Scientist: The target is the filamentous hemagglutinin N-terminal domain-containing protein from Campylobacter jejuni: MLYQVGGGKFTHGTSGTIHTSGNTVTITGKGQNHVIQWGGGFNIAQGESVNFTTSGKNYLNIAYQKDASKINGALNGGNNNIFLVNPMGVLIGKTGTITAGKFVASTTPLNDENVKTFFKARS

The starting minibinder is: MPSKYRIEVYDAKTNRLLKEEIVTASKIKLTIKKDGLVRIETDDQIITLKDKDKPWYVIIERID

Computed backbone of the complex, before any changes:
Amino acid sequence: MLYQVGGGKFTHGTSGTIHTSGNTVTITGKGQNHVIQWGGGFNIAQGESVNFTTSGKNYLNIAYQKDASKINGALNGGNNNIFLVNPMGVLIGKTGTITAGKFVASTTPLNDENVKTFFKARS
Amino acid sequence: MPSKYRIEVYDAKTNRLLKEEIVTASKIKLTIKKDGLVRIETDDQIITLKDKDKPWYVIIERID
Repeated sequence: MLYQVGGGKFTHGTSGTIHTSGNTVTITGKGQNHVIQWGGGFNIAQGESVNFTTSGKNYLNIAYQKDASKINGALNGGNNNIFLVNPMGVLIGKTGTITAGKFVASTTPLNDENVKTFFKARS
Repeated sequence: MPSKYRIEVYDAKTNRLLKEEIVTASKIKLTIKKDGLVRIETDDQIITLKDKDKPWYVIIERID
């Protein structure tokens, strides 16, 4: 199966690194807010993991693909806030795990008001 | 290990909060589909919303 996370690029003036080693993808953003466009899709198969190595940062993951993003492996967001936008949907399967400060799933691009709501303090 | 979560479902077009639940769960299964389905399964409840004309977004936050 070739539908793990693929082709990720920081866009919209944001920057960072994306490193793939075996079945693990490691993402480290350099700023506070990050936009990553996943040209190869955003899916995590059982036995794979996607790791966001920072703390307390925001990552918007945009995955335009033919099917819903399928999370059957580990999305390790730590204390980061993780957005996933896929117009076809997002499915967290029985074997999937997500850890994050906040996890946001959307079938439509988020506007400024949606983003502000996401960042309201609830501590 | 179970944790406490706040789950919020919003109308993405209006940014209105449509549903809020605080749950204790070891695992949360989330389904959001283009056909307007939002389904959230926890250890002891299932939350289902469906409206094909309404875009959704869902926020899940660990609060403990």

Colleague: All structures and effects of sequence changes here are computed predictions, not measurements.

Scientist: Binder I32 pairs its backbone with target V90 and rests against A105 and T107. Is the I32L variant worse at binding than the start?

Colleague: No, it's predicted to be far better, and becomes the incumbent, the design we build on. Leucine keeps those contacts and also reaches target S106. Moving the side chain's branch outward probably fits this surface more closely.

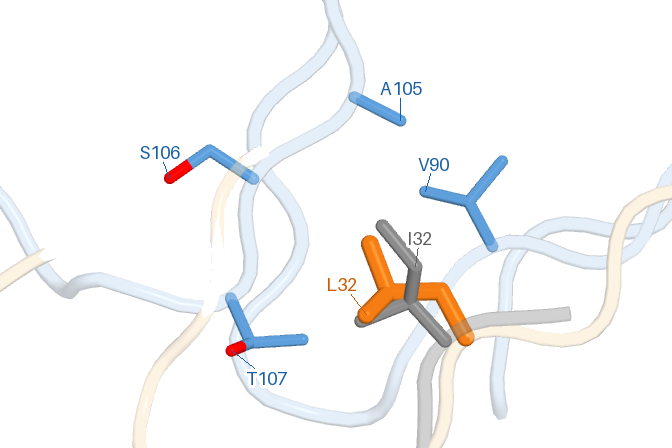
I32L beside target V90, A105, S106 and T107, with the old side chain gray, the new one orange and target residues blue. Dashes in these pictures mark polar contacts in a single prediction; the description keeps to bonds found in a majority of the models.

Scientist: Binder W56 and I60 form backbone hydrogen bonds with target T107 and F103, respectively. Is this binder improved by W56D with I60Y?

Colleague: It appears not; predicted binding worsens sharply. Y60 gains contact with target F103, and binder Y57 with target R122, but D56 loses the backbone pairing, though it still bonds to T107. Aspartate may unsettle the strand, or tyrosine may crowd it.

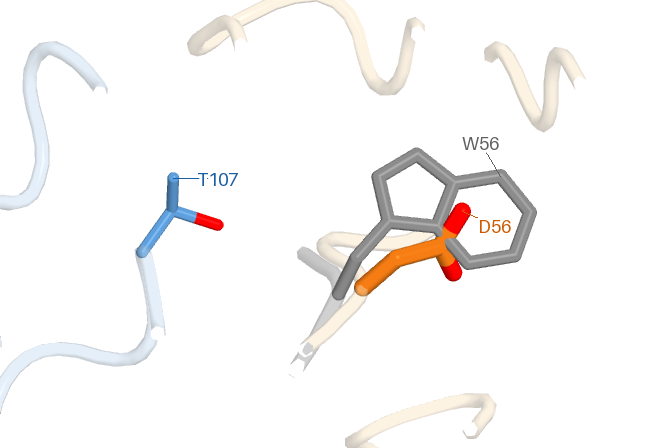
W56D beside target T107.

Scientist: Binder E61 lies against target K102, while binder R62 grazes target A100 and G101. What happens to binding if we go with E61Q and R62G?

Colleague: It's predicted to get much weaker, with no reliable bound arrangement. Losing a negative charge near K102 could matter, as could a flexible glycine in the strand, but the swaps can't be separated.

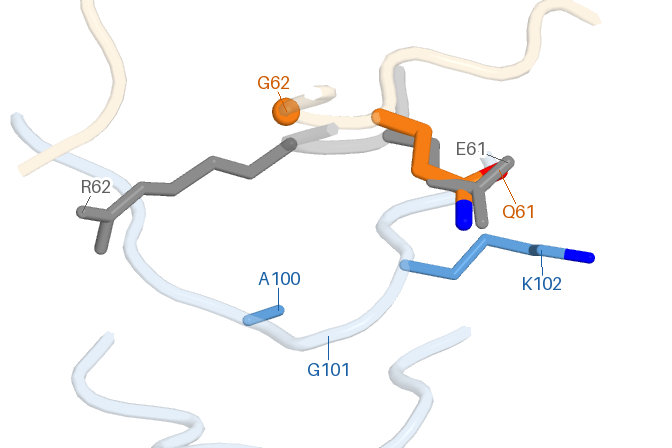
E61Q and R62G near target A100, G101 and K102.

Scientist: Binder I59 sits against target K102 and V104. Is the I59M variant worse at binding than the incumbent?

Colleague: Yes, it's predicted to be worse. Methionine touches the same residues, so contacts don't explain it. Perhaps isoleucine, being beta-branched, or forked next to the backbone, steadies the strand better than a flexible chain does.

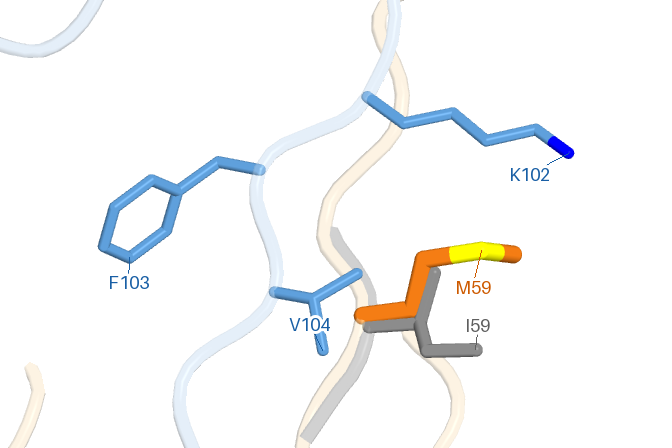
I59M beside target K102, F103 and V104.

Scientist: Back to binder W56, which pairs with target T107. Is the binder improved by W56L?

Colleague: It appears not; predicted binding hardly changes, so we keep tryptophan. Leucine only brushes target S106 and T107, without the hydrogen bonding. That suggests the lost pairing alone doesn't explain the drop with W56D and I60Y.

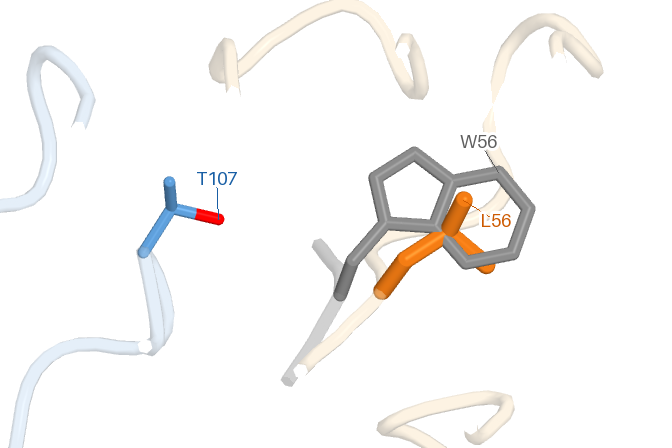
W56L beside target T107.

Scientist: Binder I28, in a loop, only skims target I92. What happens with I28V?

Colleague: Modelled binding gets weaker. Valine skims I92 too, so the interface offers no clear cause. The smaller side chain might support the binder's own loop less well.

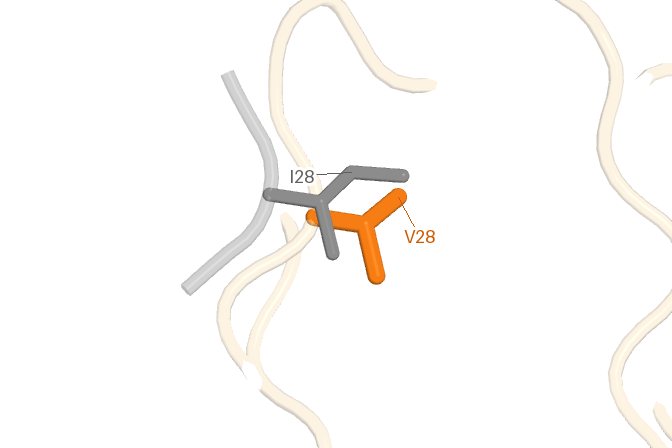
I28V, with no target residue near enough to be drawn.

Scientist: Is I59E, at the binder position touching target K102 and V104, worse than the incumbent?

Colleague: Yes, it's predicted to bind worse, although glutamate keeps both contacts and adds a salt bridge to K102. As with methionine, losing a beta-branched side chain may hurt, and a charge beside nonpolar V104 could cost more than the bridge returns.

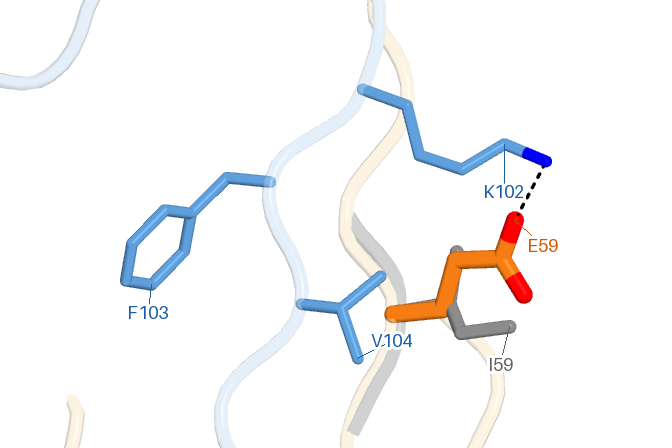
I59E beside target K102, F103 and V104.

Scientist: Binder P55 sits in a loop, just grazing target T107 and T108. Is the binder improved by P55R, together with I59V beside target K102 and V104?

Colleague: It appears so; predicted binding improves, and both swaps enter the incumbent. R55 hydrogen-bonds to the T107 backbone, while V59 keeps isoleucine's contacts and remains nonpolar and beta-branched. Either swap could supply the gain.

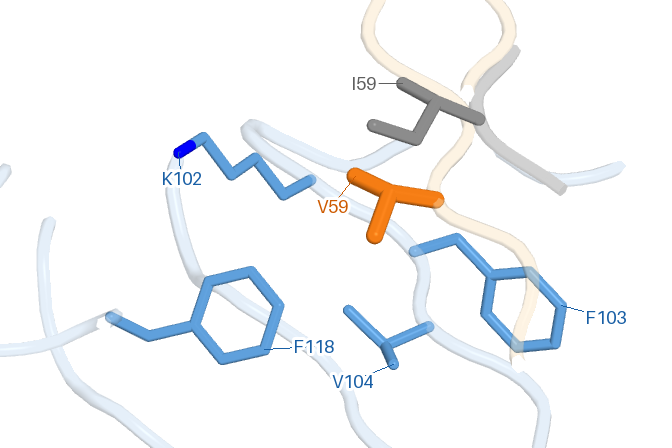
I59V with target K102, F103, V104 and F118.

Scientist: Binder L30 pairs with and leans on target I92, binder R55 bonds to target T107, and binder Y57 now meets target S106 and F118. What happens if we go with L30I, R55N and Y57Q?

Colleague: Binding is expected to get much weaker, and the binder can't be placed with confidence. Reshaping position 30, shortening 55 or removing the ring at 57 could each be responsible.

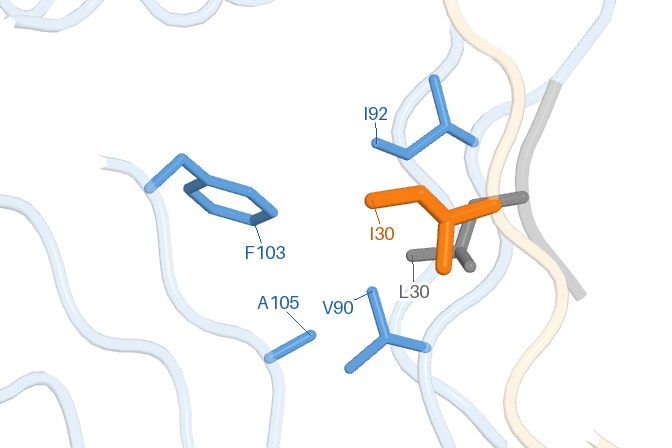
L30I among target V90, I92, F103 and A105.

Scientist: Binder K27 lightly touches target K94 and T95. Is a variant with K27E, plus R55H and Y57Q at the positions just discussed, worse than the incumbent?

Colleague: Yes, far worse in the prediction, with no dependable contacts to read. Like the previous variant, it loses R55 and Y57, which casts suspicion on those losses, though reversing the charge at 27 may contribute.

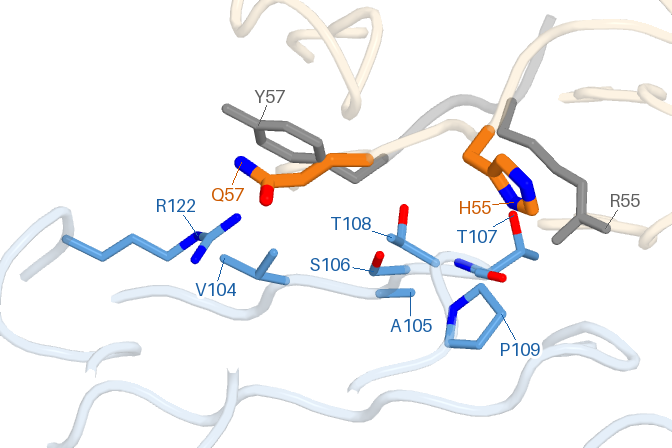
Y57Q and R55H near target V104 through P109 and R122.

Scientist: Binder K29 grazes target I92, the backbone partner of binder L30. Is the binder improved by K29H with L30Y?

Colleague: It appears not; computed binding worsens greatly, and no convincing complex emerges. Tyrosine may be too bulky for the nonpolar space that leucine occupies, but histidine's part is unknown.

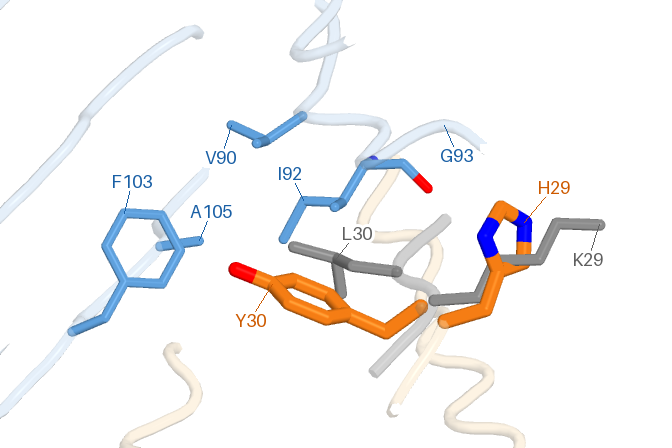
L30Y and K29H near target V90, I92, G93, F103 and A105.

Scientist: Binder N15 has no lasting target contact, K29 skims target I92, and binder K33 skims target G89 and T107. What happens with N15D, K29Q and K33T?

Colleague: Predicted binding improves, and this becomes the incumbent. D15 forms a salt bridge with target R122, Q29 settles against target G93 and K94, and T33 keeps its light contacts. The new charge pair may help, as may removing a positive charge near K94, but no swap is isolated.

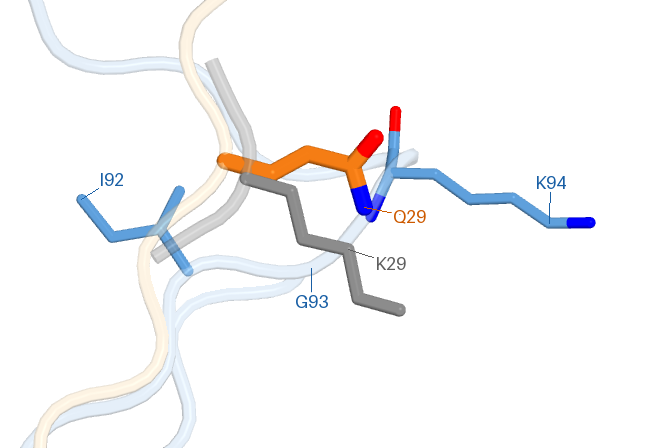
K29Q beside target I92, G93 and K94.

Scientist: Binder T31 rests on target L91, and binder K34 on target M88. Is the variant with T31I and K34R worse than the incumbent?

Colleague: No, they're predicted to be comparable, and the incumbent stays. Both contacts persist, and binder Q29 gains a hydrogen bond to the backbone of target K94 without evident benefit. The original side chains may already cover these spots adequately.

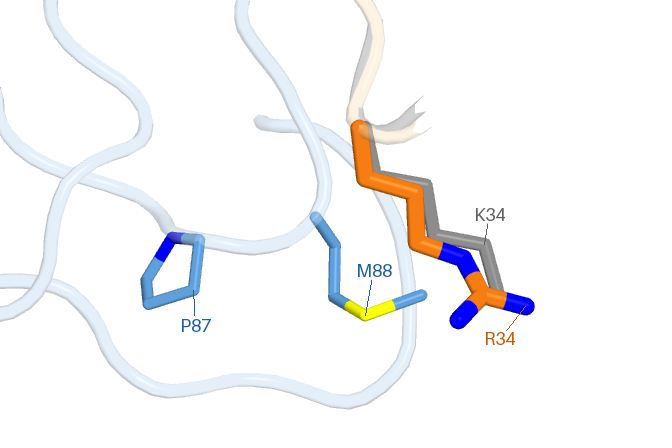
K34R beside target P87 and M88.

Scientist: Is the binder improved by K34R, again at target M88, combined with K50R, where the binder's lysine has no consistent target contact?

Colleague: It appears not; predicted binding stays about level. R34 still lies on M88 and R50 remains unengaged, as seems reasonable when one long, positive side chain replaces another.

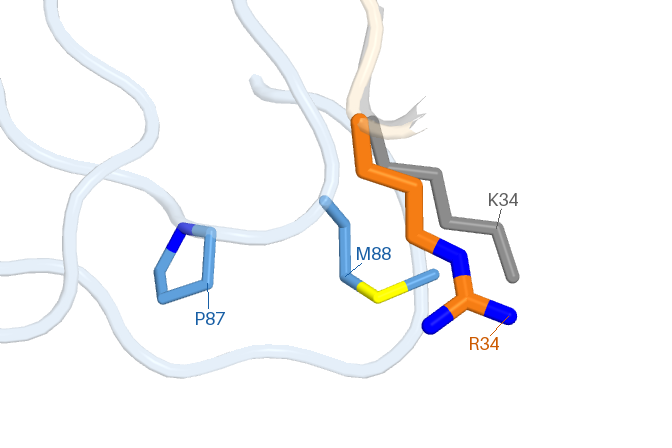
K34R near target P87 and M88.

Scientist: Binder V58 pairs its backbone with target A105. What happens if we go with V58T?

Colleague: Nothing really; modelled binding is roughly unchanged, so valine stays. Threonine keeps the pairing, probably because it has a similar branched shape and the bond belongs to the main chain.

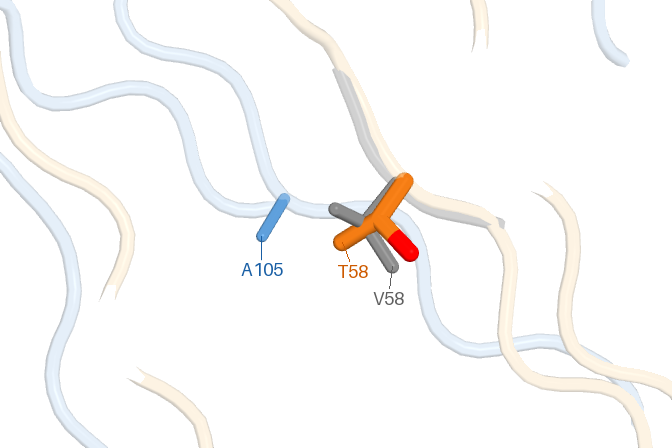
V58T beside target A105.

Scientist: Binder K34 contacts target M88, and binder W56 now only brushes target S106 and T107. Is K34R with W56L worse than the incumbent?

Colleague: No, predicted binding is comparable, and neither swap is kept. The contacts stay as they were, suggesting again that tryptophan's large ring adds little here.

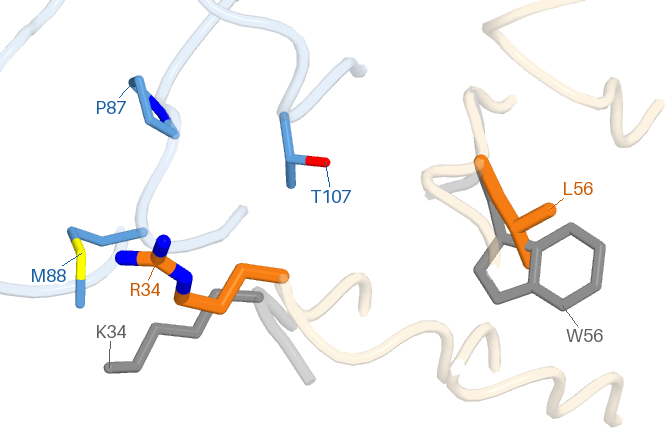
K34R and W56L with target P87, M88 and T107.

Scientist: With binder L30 paired against target I92 and binder K34 on target M88, is the design improved by L30R and K34L?

Colleague: It appears not; predicted binding falls steeply, leaving no trustworthy placement. Arginine would put a charge among nonpolar target side chains, a plausible cause, though K34L could contribute.

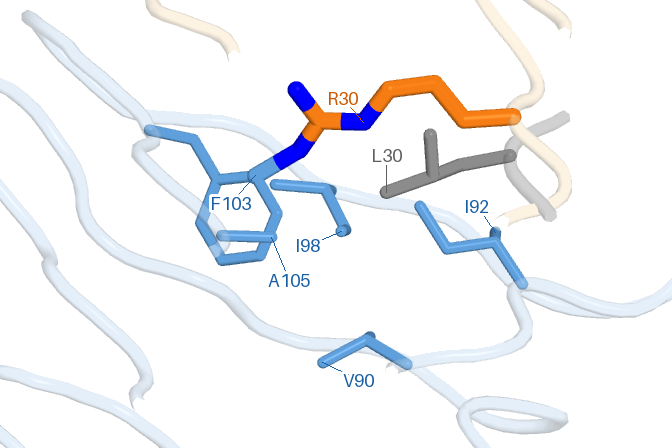
L30R among target V90, I92, I98, F103 and A105.

Scientist: Which design comes out best overall?

Colleague: The one carrying N15D, K29Q, I32L, K33T, P55R and I59V. It has a confidently modelled interface and is predicted to bind far better than the start: MPSKYRIEVYDAKTDRLLKEEIVTASKIQLTLTKDGLVRIETDDQIITLKDKDKRWYVVIERID

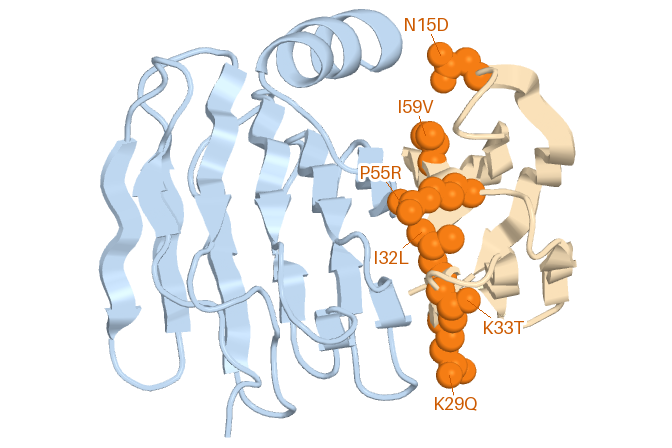
The final complex, with the target pale blue, the binder pale orange and side chains that differ from the start as orange spheres.

Scientist: So what does this target want from a binder?

Colleague: The predictions favor backbone pairing along two stretches of the target. Binder L30 and L32 pair with target I92 and V90, while binder V58, I60 and R62 pair with target A105, F103 and G101. Leucine at 32 is the clearest individual gain. Position 59 seems to suit a nonpolar, beta-branched side chain, and 28 prefers isoleucine to valine.

With less certainty, because the swaps come in groups, they favor leucine at 30, tyrosine at 57 against target S106 and R122, aspartate at 15 facing R122, glutamine at 29 by target K94, and arginine at 55 reaching target T107. The binder tolerates isoleucine at 31, arginine at 34, leucine at 56 and threonine at 58.

They argue against methionine or glutamate at 59, even when a salt bridge forms. More tentatively, they discourage replacing binder L30, giving up R55 and Y57 together, or putting aspartate or glycine into the pairing strand that runs from 56 to 62.